Side-chain substitutions in a minibinder for a YmaF family protein

The target is a YmaF family protein from Bacillota, or possibly one domain of it, with the sequence: MAHTSLHVHDHTGLTTCNDEHCHIHPGVTTPPVPYGDNHYHEIIGQTTYQDGHYHSYRANTTLAAYLPNGYHTHYASFETSFADGHVHSIMGYVMPVKPEIE

The starting design is an 80-residue minibinder with the sequence: GRREIRLLPPKLIKKSDDTVEIILRYIDKDGNERVETFEVKVPDGLIVDGTSVNIFLIDNVIVVVVAVGPRIIDKIVINV

Computed backbone of the complex, before any changes:
Amino acid sequence: MAHTSLHVHDHTGLTTCNDEHCHIHPGVTTPPVPYGDNHYHEIIGQTTYQDGHYHSYRANTTLAAYLPNGYHTHYASFETSFADGHVHSIMGYVMPVKPEIE
Amino acid sequence: GRREIRLLPPKLIKKSDDTVEIILRYIDKDGNERVETFEVKVPDGLIVDGTSVNIFLIDNVIVVVVAVGPRIIDKIVINV
Repeated sequence: MAHTSLHVHDHTGLTTCNDEHCHIHPGVTTPPVPYGDNHYHEIIGQTTYQDGHYHSYRANTTLAAYLPNGYHTHYASFETSFADGHVHSIMGYVMPVKPEIE
Repeated sequence: GRREIRLLPPKLIKKSDDTVEIILRYIDKDGNERVETFEVKVPDGLIVDGTSVNIFLIDNVIVVVVAVGPRIIDKIVINV
């Protein structure tokens, strides 16, 4: 698959803040999941440990939004797991990638 | 090639009810501050306060995604 090479996107960022604390959701997406002539990724992981707890998350990105010069990005908007009596939201664009074409 | 490119905080200036000016600032590989400006028209029904400017530095490329949530309204790639 020449134009859908194996790649991942850095999704690292801050959750929304709740009760004056927030977490970092560190890491990269899964490799691409094909969907028609496009693809998406999953964002799976745990937040940093803050305020005596952490959250987990698992969600899909949108399909690729293509950018100039062969880059693309994805949007994601989801809630973390319930922990310590609350959730946080995670939303935004992942680090764009220009995949290699062989 | 070794690169010491560094993004500085951008400036977002409301020009009108449907227009925002984005001032992209970075330190280039020679240590000089560079300034790129561009103007984005925000589509009907969206407001400047709902607009996000997502700026990424990838090696020697700056990628700018201007959006309201999942809706991209401008996209720019700059080789630096």

The site on the target combines strand residues, among them Tyr66, Leu67, Pro68, Tyr71, Tyr75 and Tyr93, with a loop that carries Val94, Met95 and Pro96. The binder meets it with its fourth, fifth and sixth strands and the loop containing Gly69 and Pro70. All structures and binding outcomes described here are computed predictions, not measurements. Each trial is compared with the baseline, the best design so far, and substitutions always refer to the binder.

The first trial, Val65Lys, is strongly disfavored by the calculation. In the baseline, Val65 lies on the binder's fifth strand and rests against Leu67 and Tyr93 of the target. With lysine there, no reliable arrangement of the complex emerges. A likely reason is that a charged group must shed water to sit between these hydrophobic side chains and receives little in return. The starting design remains the baseline.

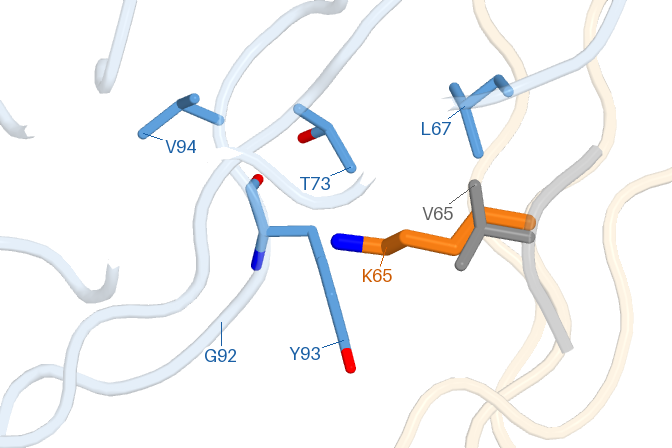
Val65Lys, laid onto the earlier design's pose near target Leu67 and Tyr93, with the old side chain in gray, the new one in orange and target residues in blue. Dashes in these pictures mark polar contacts in a single prediction; the discussion ignores those that don't recur across predictions.

Phe56Gln is also strongly disfavored. From the binder's fourth strand, the phenylalanine ring lies along the target segment of Tyr93, Val94, Met95 and Pro96. Glutamine is smaller, polar and flexible, and the variant cannot be placed on the target with confidence. This suggests that the broad nonpolar face of the ring is an anchor for the interface.

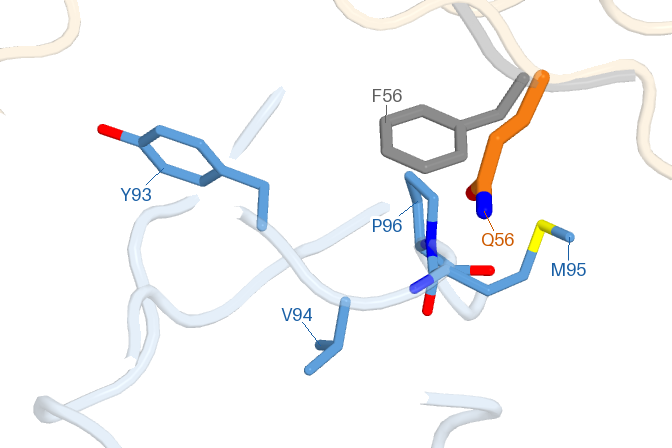
Phe56Gln, laid onto the earlier design's pose beside target Tyr93, Val94, Met95 and Pro96.

In trial 3, Ile58Glu, the calculation goes heavily against the variant. Ile58, farther along the same binder strand, touches target Tyr71, Met95 and Pro96. Glutamate brings a carboxylate to this largely nonpolar group of residues, and the predicted binding mode becomes uncertain. The cost of taking a charge out of water is again a plausible cause.

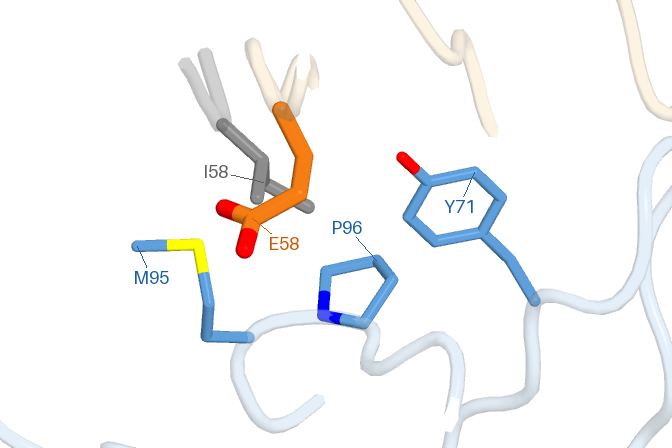
Ile58Glu with target Tyr71, Met95 and Pro96.

Trial 4 combines Ile58Trp/Val61Leu and is strongly disfavored. Both original residues contact the target's Tyr71, with binder Val61 reaching it from the fifth strand. The replacements are hydrophobic but larger, and they yield no dependable model of the complex. Crowding around the tyrosine could explain this, although the effects of the two substitutions cannot be separated.

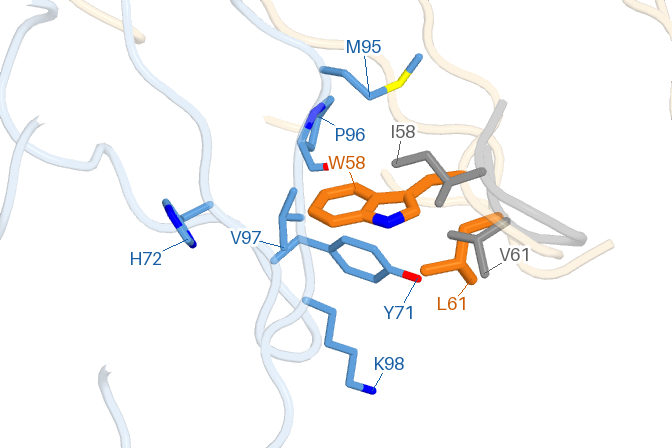
Ile58Trp/Val61Leu, laid onto the earlier design's pose near target Tyr71, Met95 and Pro96.

The calculation is essentially indifferent to Arg71Lys, the fifth trial. Arg71, on the binder's sixth strand, only grazes target Tyr93, and lysine does the same. Exchanging one long, positive side chain for another at the margin of the interface would be expected to matter little. The substitution is not kept.

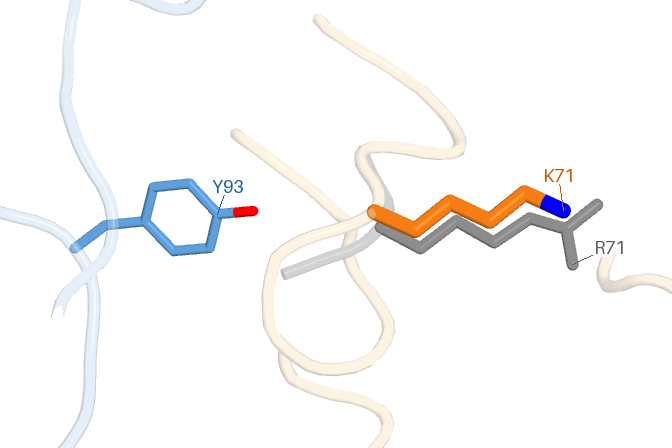
Arg71Lys beside target Tyr93.

Trial 6, Phe56Glu/Ile72Ala/Lys75Trp, is disfavored by a wide margin, and the binder's position on the target is left unresolved. The ring at binder position 56 gives way to a charge. Binder Ile72, which leans on target Tyr93, is cut back to a methyl group. Binder Lys75, which lies against target Leu67 and Pro68 and hydrogen-bonds to the backbone of Tyr66, becomes a bulky aromatic residue. Given trial 2, losing the phenylalanine might be enough, so little can be inferred about the other two changes.

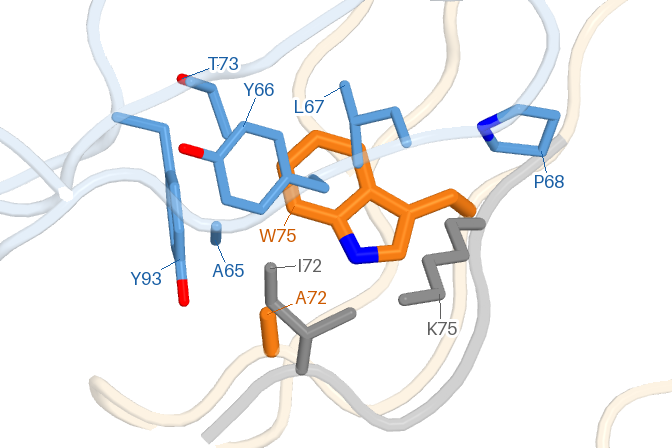
Lys75Trp and Ile72Ala, laid onto the earlier design's pose near target Tyr66, Leu67, Pro68 and Tyr93.

Trial 7, Gly50Arg/Ser52Glu, is favored by the calculation. Binder position 50 lies in a loop and position 52 in the fourth strand, and neither makes a persistent contact with the target before or after the change. The contacts therefore do not explain the gain. An effect on the binder's own conformation is possible but is not demonstrated. Both substitutions enter the baseline.

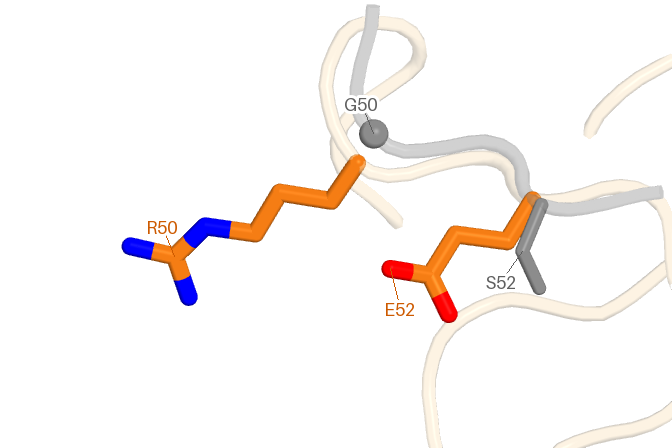
Gly50Arg/Ser52Glu, with no target residue close enough to be drawn.

Against this baseline, Asn54Ile/Phe56Asp is strongly disfavored in trial 8. Binder Asn54 sits against target Tyr93, which an isoleucine could in principle also do. Aspartate, however, puts a short, charged side chain where the phenylalanine covered the target from Tyr93 to Pro96, and no convincing complex is predicted. The result agrees with the earlier losses of this ring and leaves the merit of Asn54Ile unknown.

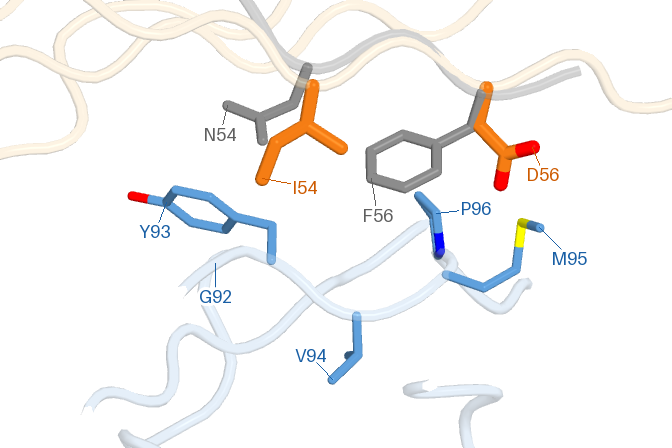
Asn54Ile/Phe56Asp, laid onto the earlier design's pose along the target segment from Gly92 to Pro96.

The ninth trial is Ala67Glu, which the calculation strongly disfavors. Ala67, on the binder's fifth strand, holds its methyl group against target Tyr93. The glutamate variant has no well-defined placement on the target. An alanine in contact with a ring often marks a close approach between two chains, so both the added length and the added charge may be hard to accommodate.

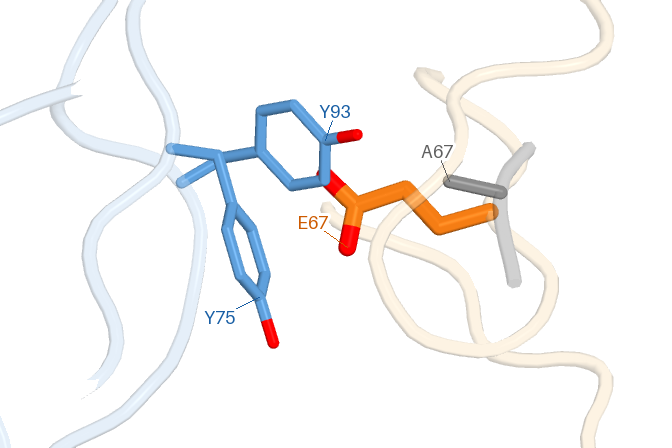
Ala67Glu, laid onto the earlier design's pose near target Tyr75 and Tyr93.

Ala67Tyr/Pro70Tyr/Val77Asn, in trial 10, is strongly disfavored as well. In this model the binder's new Tyr67 reaches target Tyr75 and Gly92 in addition to Tyr93. Binder Tyr70 keeps the proline's contact with target Tyr75 and its backbone hydrogen bond to Tyr93, while binder Asn77 only brushes target Pro68, against which the valine sat firmly. Elsewhere in the binder, Asn54 gains a hydrogen bond to the backbone of target Tyr93, but Gly69 loses its backbone hydrogen bond to that residue and Val63 leaves target Pro96. The larger rings may displace the binder, so that touching more of the target in one place spoils the fit in another.

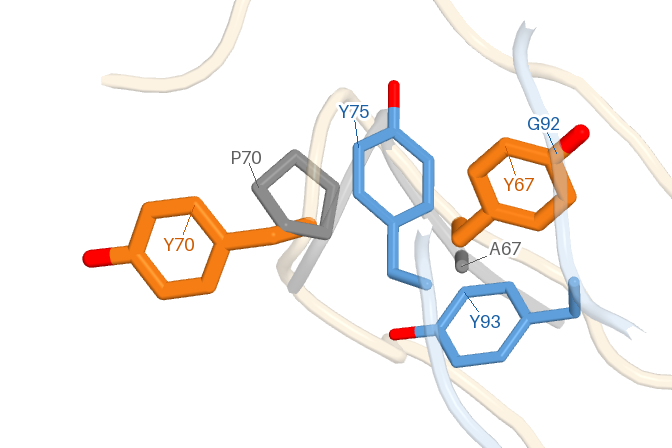
Ala67Tyr and Pro70Tyr with target Tyr75, Gly92 and Tyr93.

Trial 11 pairs Phe56Lys/Ala67Leu, and the calculation disfavors it heavily. Both binder positions originally contact target Tyr93, and with both changed the complex cannot be modelled reliably. Lysine lacks the flat surface that phenylalanine offers the neighboring target loop, and leucine may be too large for the alanine's place. Either could be responsible.

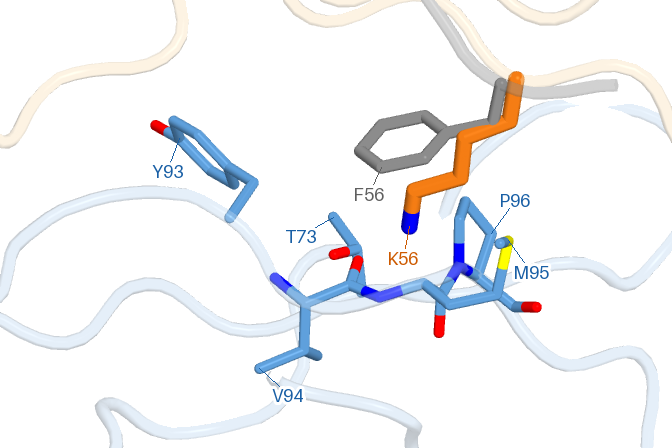
Phe56Lys, laid onto the earlier design's pose near target Thr73, Tyr93, Met95 and Pro96.

Phe56Trp, the twelfth trial, is favored. The tryptophan lies along target Tyr93, Val94, Met95 and Pro96, just as the phenylalanine did. Around it the interface adjusts: binder Val63 gains target Tyr71 and binder Val77 gains target Asn69, while binder Ile58 loses target Met95. Because this is a single substitution, the gain can be assigned to it. The indole probably preserves the aromatic face that the polar and charged replacements lacked and covers the target more fully. Trp56 is carried forward in the baseline.

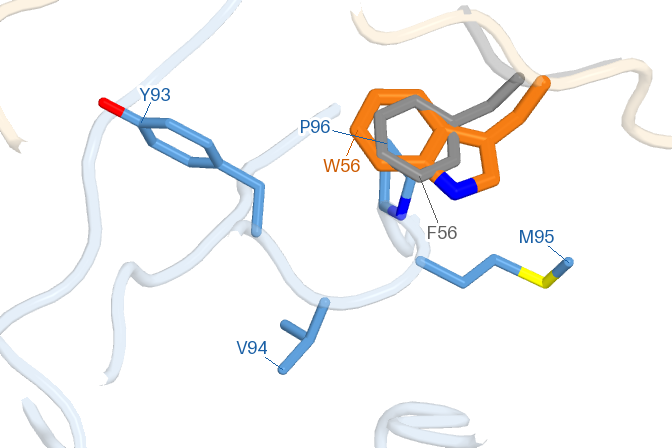
Phe56Trp against target Tyr93, Val94, Met95 and Pro96.

In trial 13, the calculation disfavors Ile72Met/Val77Tyr, both on the binder's sixth strand. The methionine keeps the isoleucine's contact with target Tyr93 and extends to target Ala65. The tyrosine stays on target Pro68 but gives up Asn69. Binder Trp56 exchanges target Val94 for Leu67, and binder Asp59 forms a hydrogen bond to target Tyr71, but binder Val61 and Val63 both lose touch with that ring. The lost nonpolar packing may outweigh the new contacts, though neither substitution can be singled out.

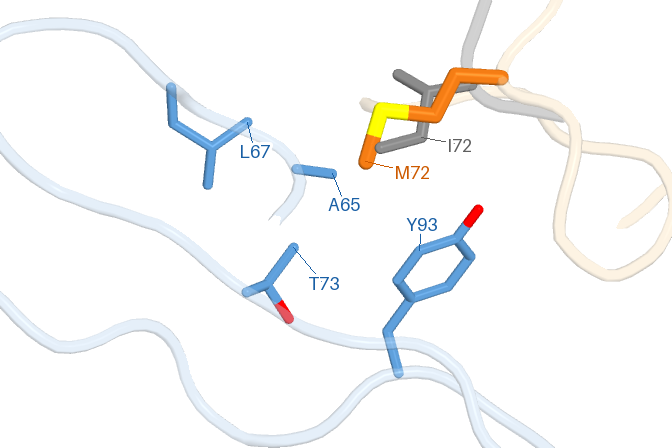
Ile72Met with target Ala65, Leu67, Thr73 and Tyr93.

Trial 14, Trp56Gln/Pro70Ala, is strongly disfavored. It removes the binder's indole from the target's Tyr93 to Pro96 segment, along with the loop proline that rests on target Tyr75. The prediction no longer settles on a trustworthy binding mode. Glutamine at binder position 56 had this effect on its own in trial 2, so the result says little about the proline.

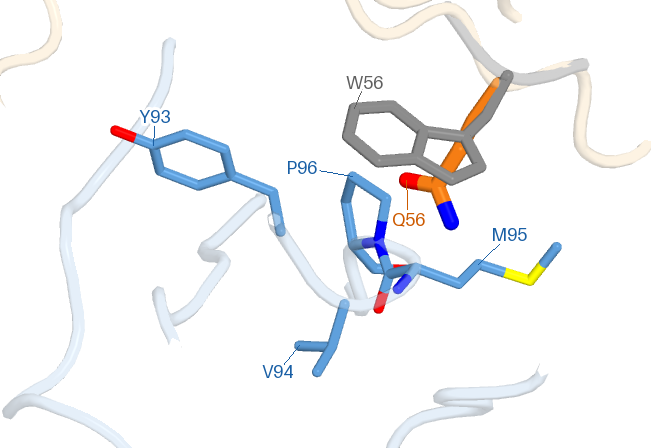
Trp56Gln, laid onto the earlier design's pose beside target Tyr93, Val94, Met95 and Pro96.

Lys75Met is disfavored by the calculation in trial 15. Methionine resembles the hydrocarbon portion of lysine and maintains its contacts with target Leu67 and Pro68. It has no amino group, however, and the hydrogen bond to the backbone of target Tyr66 disappears. Binder Val65 also loses contact with target Tyr93. The comparison suggests that the lysine's polar tip contributes something that nonpolar contact alone does not replace.

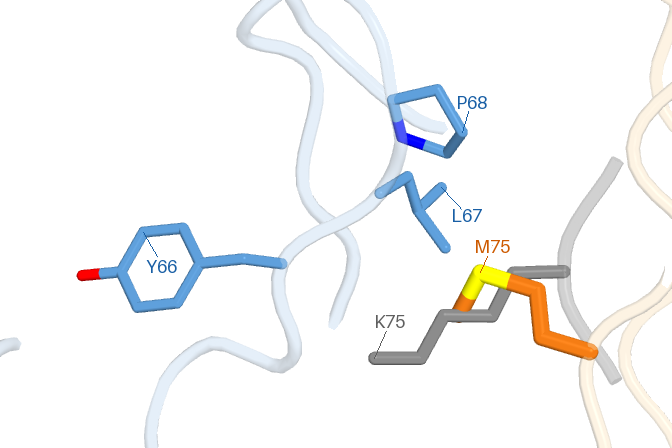
Lys75Met with target Tyr66, Leu67 and Pro68.

Trial 16, Val63Ala/Val65Asn/Lys75Asp, is disfavored by a large margin. Binder Val63 contacted target Tyr71 and Pro96, whereas the alanine only skims Pro96. Binder Asn65 makes glancing contacts with target Leu67, Thr73 and Tyr93 in place of the valine's firmer ones. Binder Asp75 stays against target Leu67 and Pro68 but cannot donate the hydrogen bond to the Tyr66 backbone, and binder Asn54 comes away from target Tyr93. The likely cause is a combination of thinner hydrophobic packing and the missing bond.

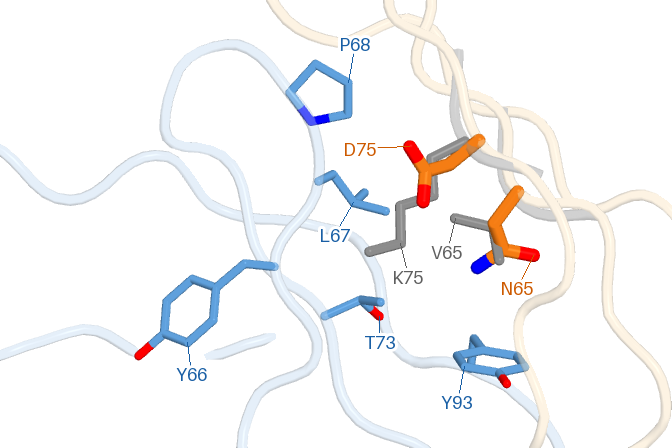
Lys75Asp and Val65Asn with target Tyr66, Leu67, Pro68, Thr73 and Tyr93.

The calculation also disfavors trial 17, Val63Thr/Gly69Ser/Pro70Asn. Threonine is close to valine in shape, but it leaves target Tyr71 and Pro96 and has only a faint contact with Leu67. In the binder's loop, Ser69 preserves the backbone hydrogen bond to target Tyr93, while Asn70 remains on target Tyr75 but loses its own backbone bond to Tyr93. Binder Asp59 gains a hydrogen bond to target Tyr71, binder Val61 loses that ring, and binder Val77 loses target Asn69. As in trial 13, the new polar contact apparently does not compensate for the losses.

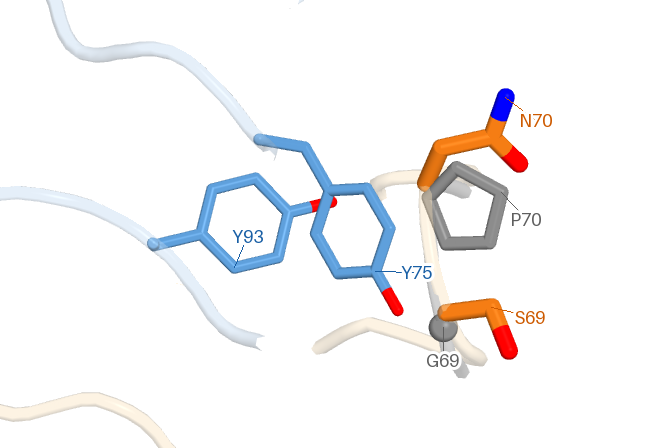
Pro70Asn and Gly69Ser beside target Tyr75 and Tyr93.

Ile58Thr/Gly69Glu/Lys75Arg, in trial 18, is strongly disfavored. Binder Thr58 retains target Tyr71 but no longer reaches Pro96. Binder Glu69 touches and hydrogen-bonds to target Tyr75, at the expense of the glycine's backbone bond to Tyr93, and binder Asn54 also loses target Tyr93. Binder Arg75 reproduces the lysine's contacts, including the bond to the target's Tyr66 backbone. The contacts thus point toward positions 58 and 69, without proving that the arginine is harmless.

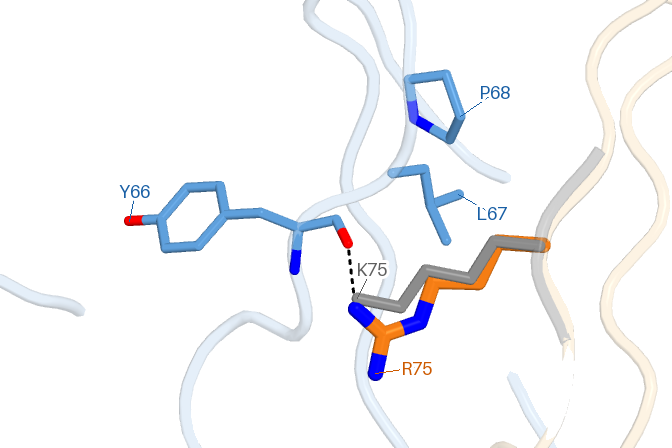
Lys75Arg with target Tyr66, Leu67 and Pro68.

Trial 19, Ile58Leu/Val65Leu/Arg71Asn, is favored by the calculation. Binder Leu58 keeps target Tyr71 and Pro96, adds Leu67, and forms a backbone hydrogen bond to target Asn69, which binder Asp59 now also touches. Binder Leu65 stays on target Tyr93 but releases Leu67, and binder Asn71, like the arginine, is only in marginal contact with target Tyr93. Binder Trp56 trades target Val94 and Met95 for Leu67 and Thr73, while binder Asn54 leaves target Tyr93. The leucines appear to allow a different fit while keeping both positions hydrophobic, but credit belongs to the three substitutions together. All are kept.

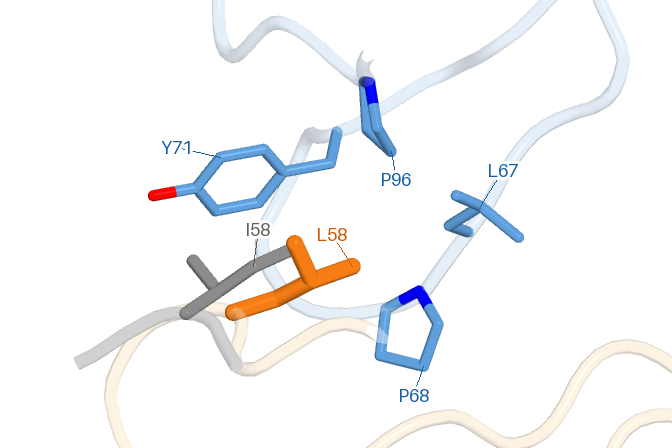
Ile58Leu, with the old binder laid onto the new pose, near target Leu67, Pro68, Tyr71 and Pro96.

This variant is the best design overall. It carries Gly50Arg/Ser52Glu/Phe56Trp/Ile58Leu/Val65Leu/Arg71Asn, is strongly favored over the starting design, and has a confidently predicted interface. Its sequence is: GRREIRLLPPKLIKKSDDTVEIILRYIDKDGNERVETFEVKVPDGLIVDRTEVNIWLLDNVIVVLVAVGPNIIDKIVINV

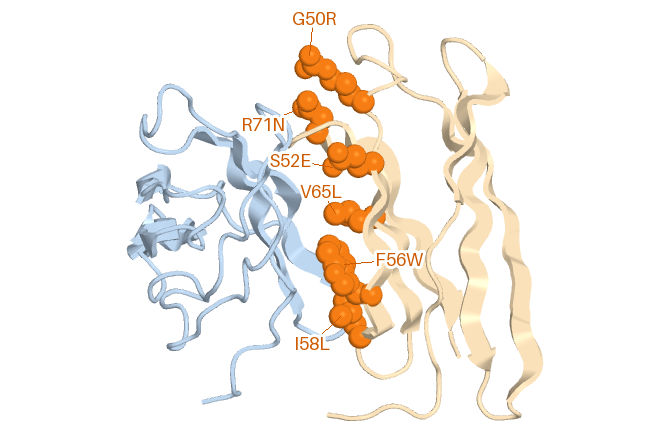
The whole final complex, with the target in pale blue, the binder in pale orange and the side chains that differ from the start as orange spheres.

For this target, the predictions favor a hydrophobic center built on the binder's fourth and fifth strands. Position 56 calls for a large aromatic side chain, preferably tryptophan, which in the final model contacts target Leu67, Thr73, Tyr93 and Pro96. Medium-sized aliphatic residues suit positions 58 and 65, with leucine at both in the best design. Binder Leu65, Ala67 and Ile72 gather around target Tyr93, while binder Val63 and Val77 meet target Pro68 and binder Pro70 meets target Tyr75.

Around this center, the predictions favor specific polar contacts. Binder Lys75 donates a hydrogen bond to the backbone of target Tyr66, and the backbones of binder Gly69 and Leu58 bond to target Tyr93 and Asn69, respectively. The final model also has binder Asp59 hydrogen-bonded to target Tyr71 and in a salt bridge with target Lys98, and binder Asn60 hydrogen-bonded to target Asn69, though no trial alters either binder residue.

The changes the predictions most clearly disfavor are loss of the ring at binder position 56, introduction of a charge at 58, 65 or 67, and loss of the hydrogen-bond donor at 75. Extra bulk at 67, tryptophan at 58, and replacement of Val63, Gly69, Pro70, Ile72 or Val77 also merit caution, although that evidence comes only from combined substitutions.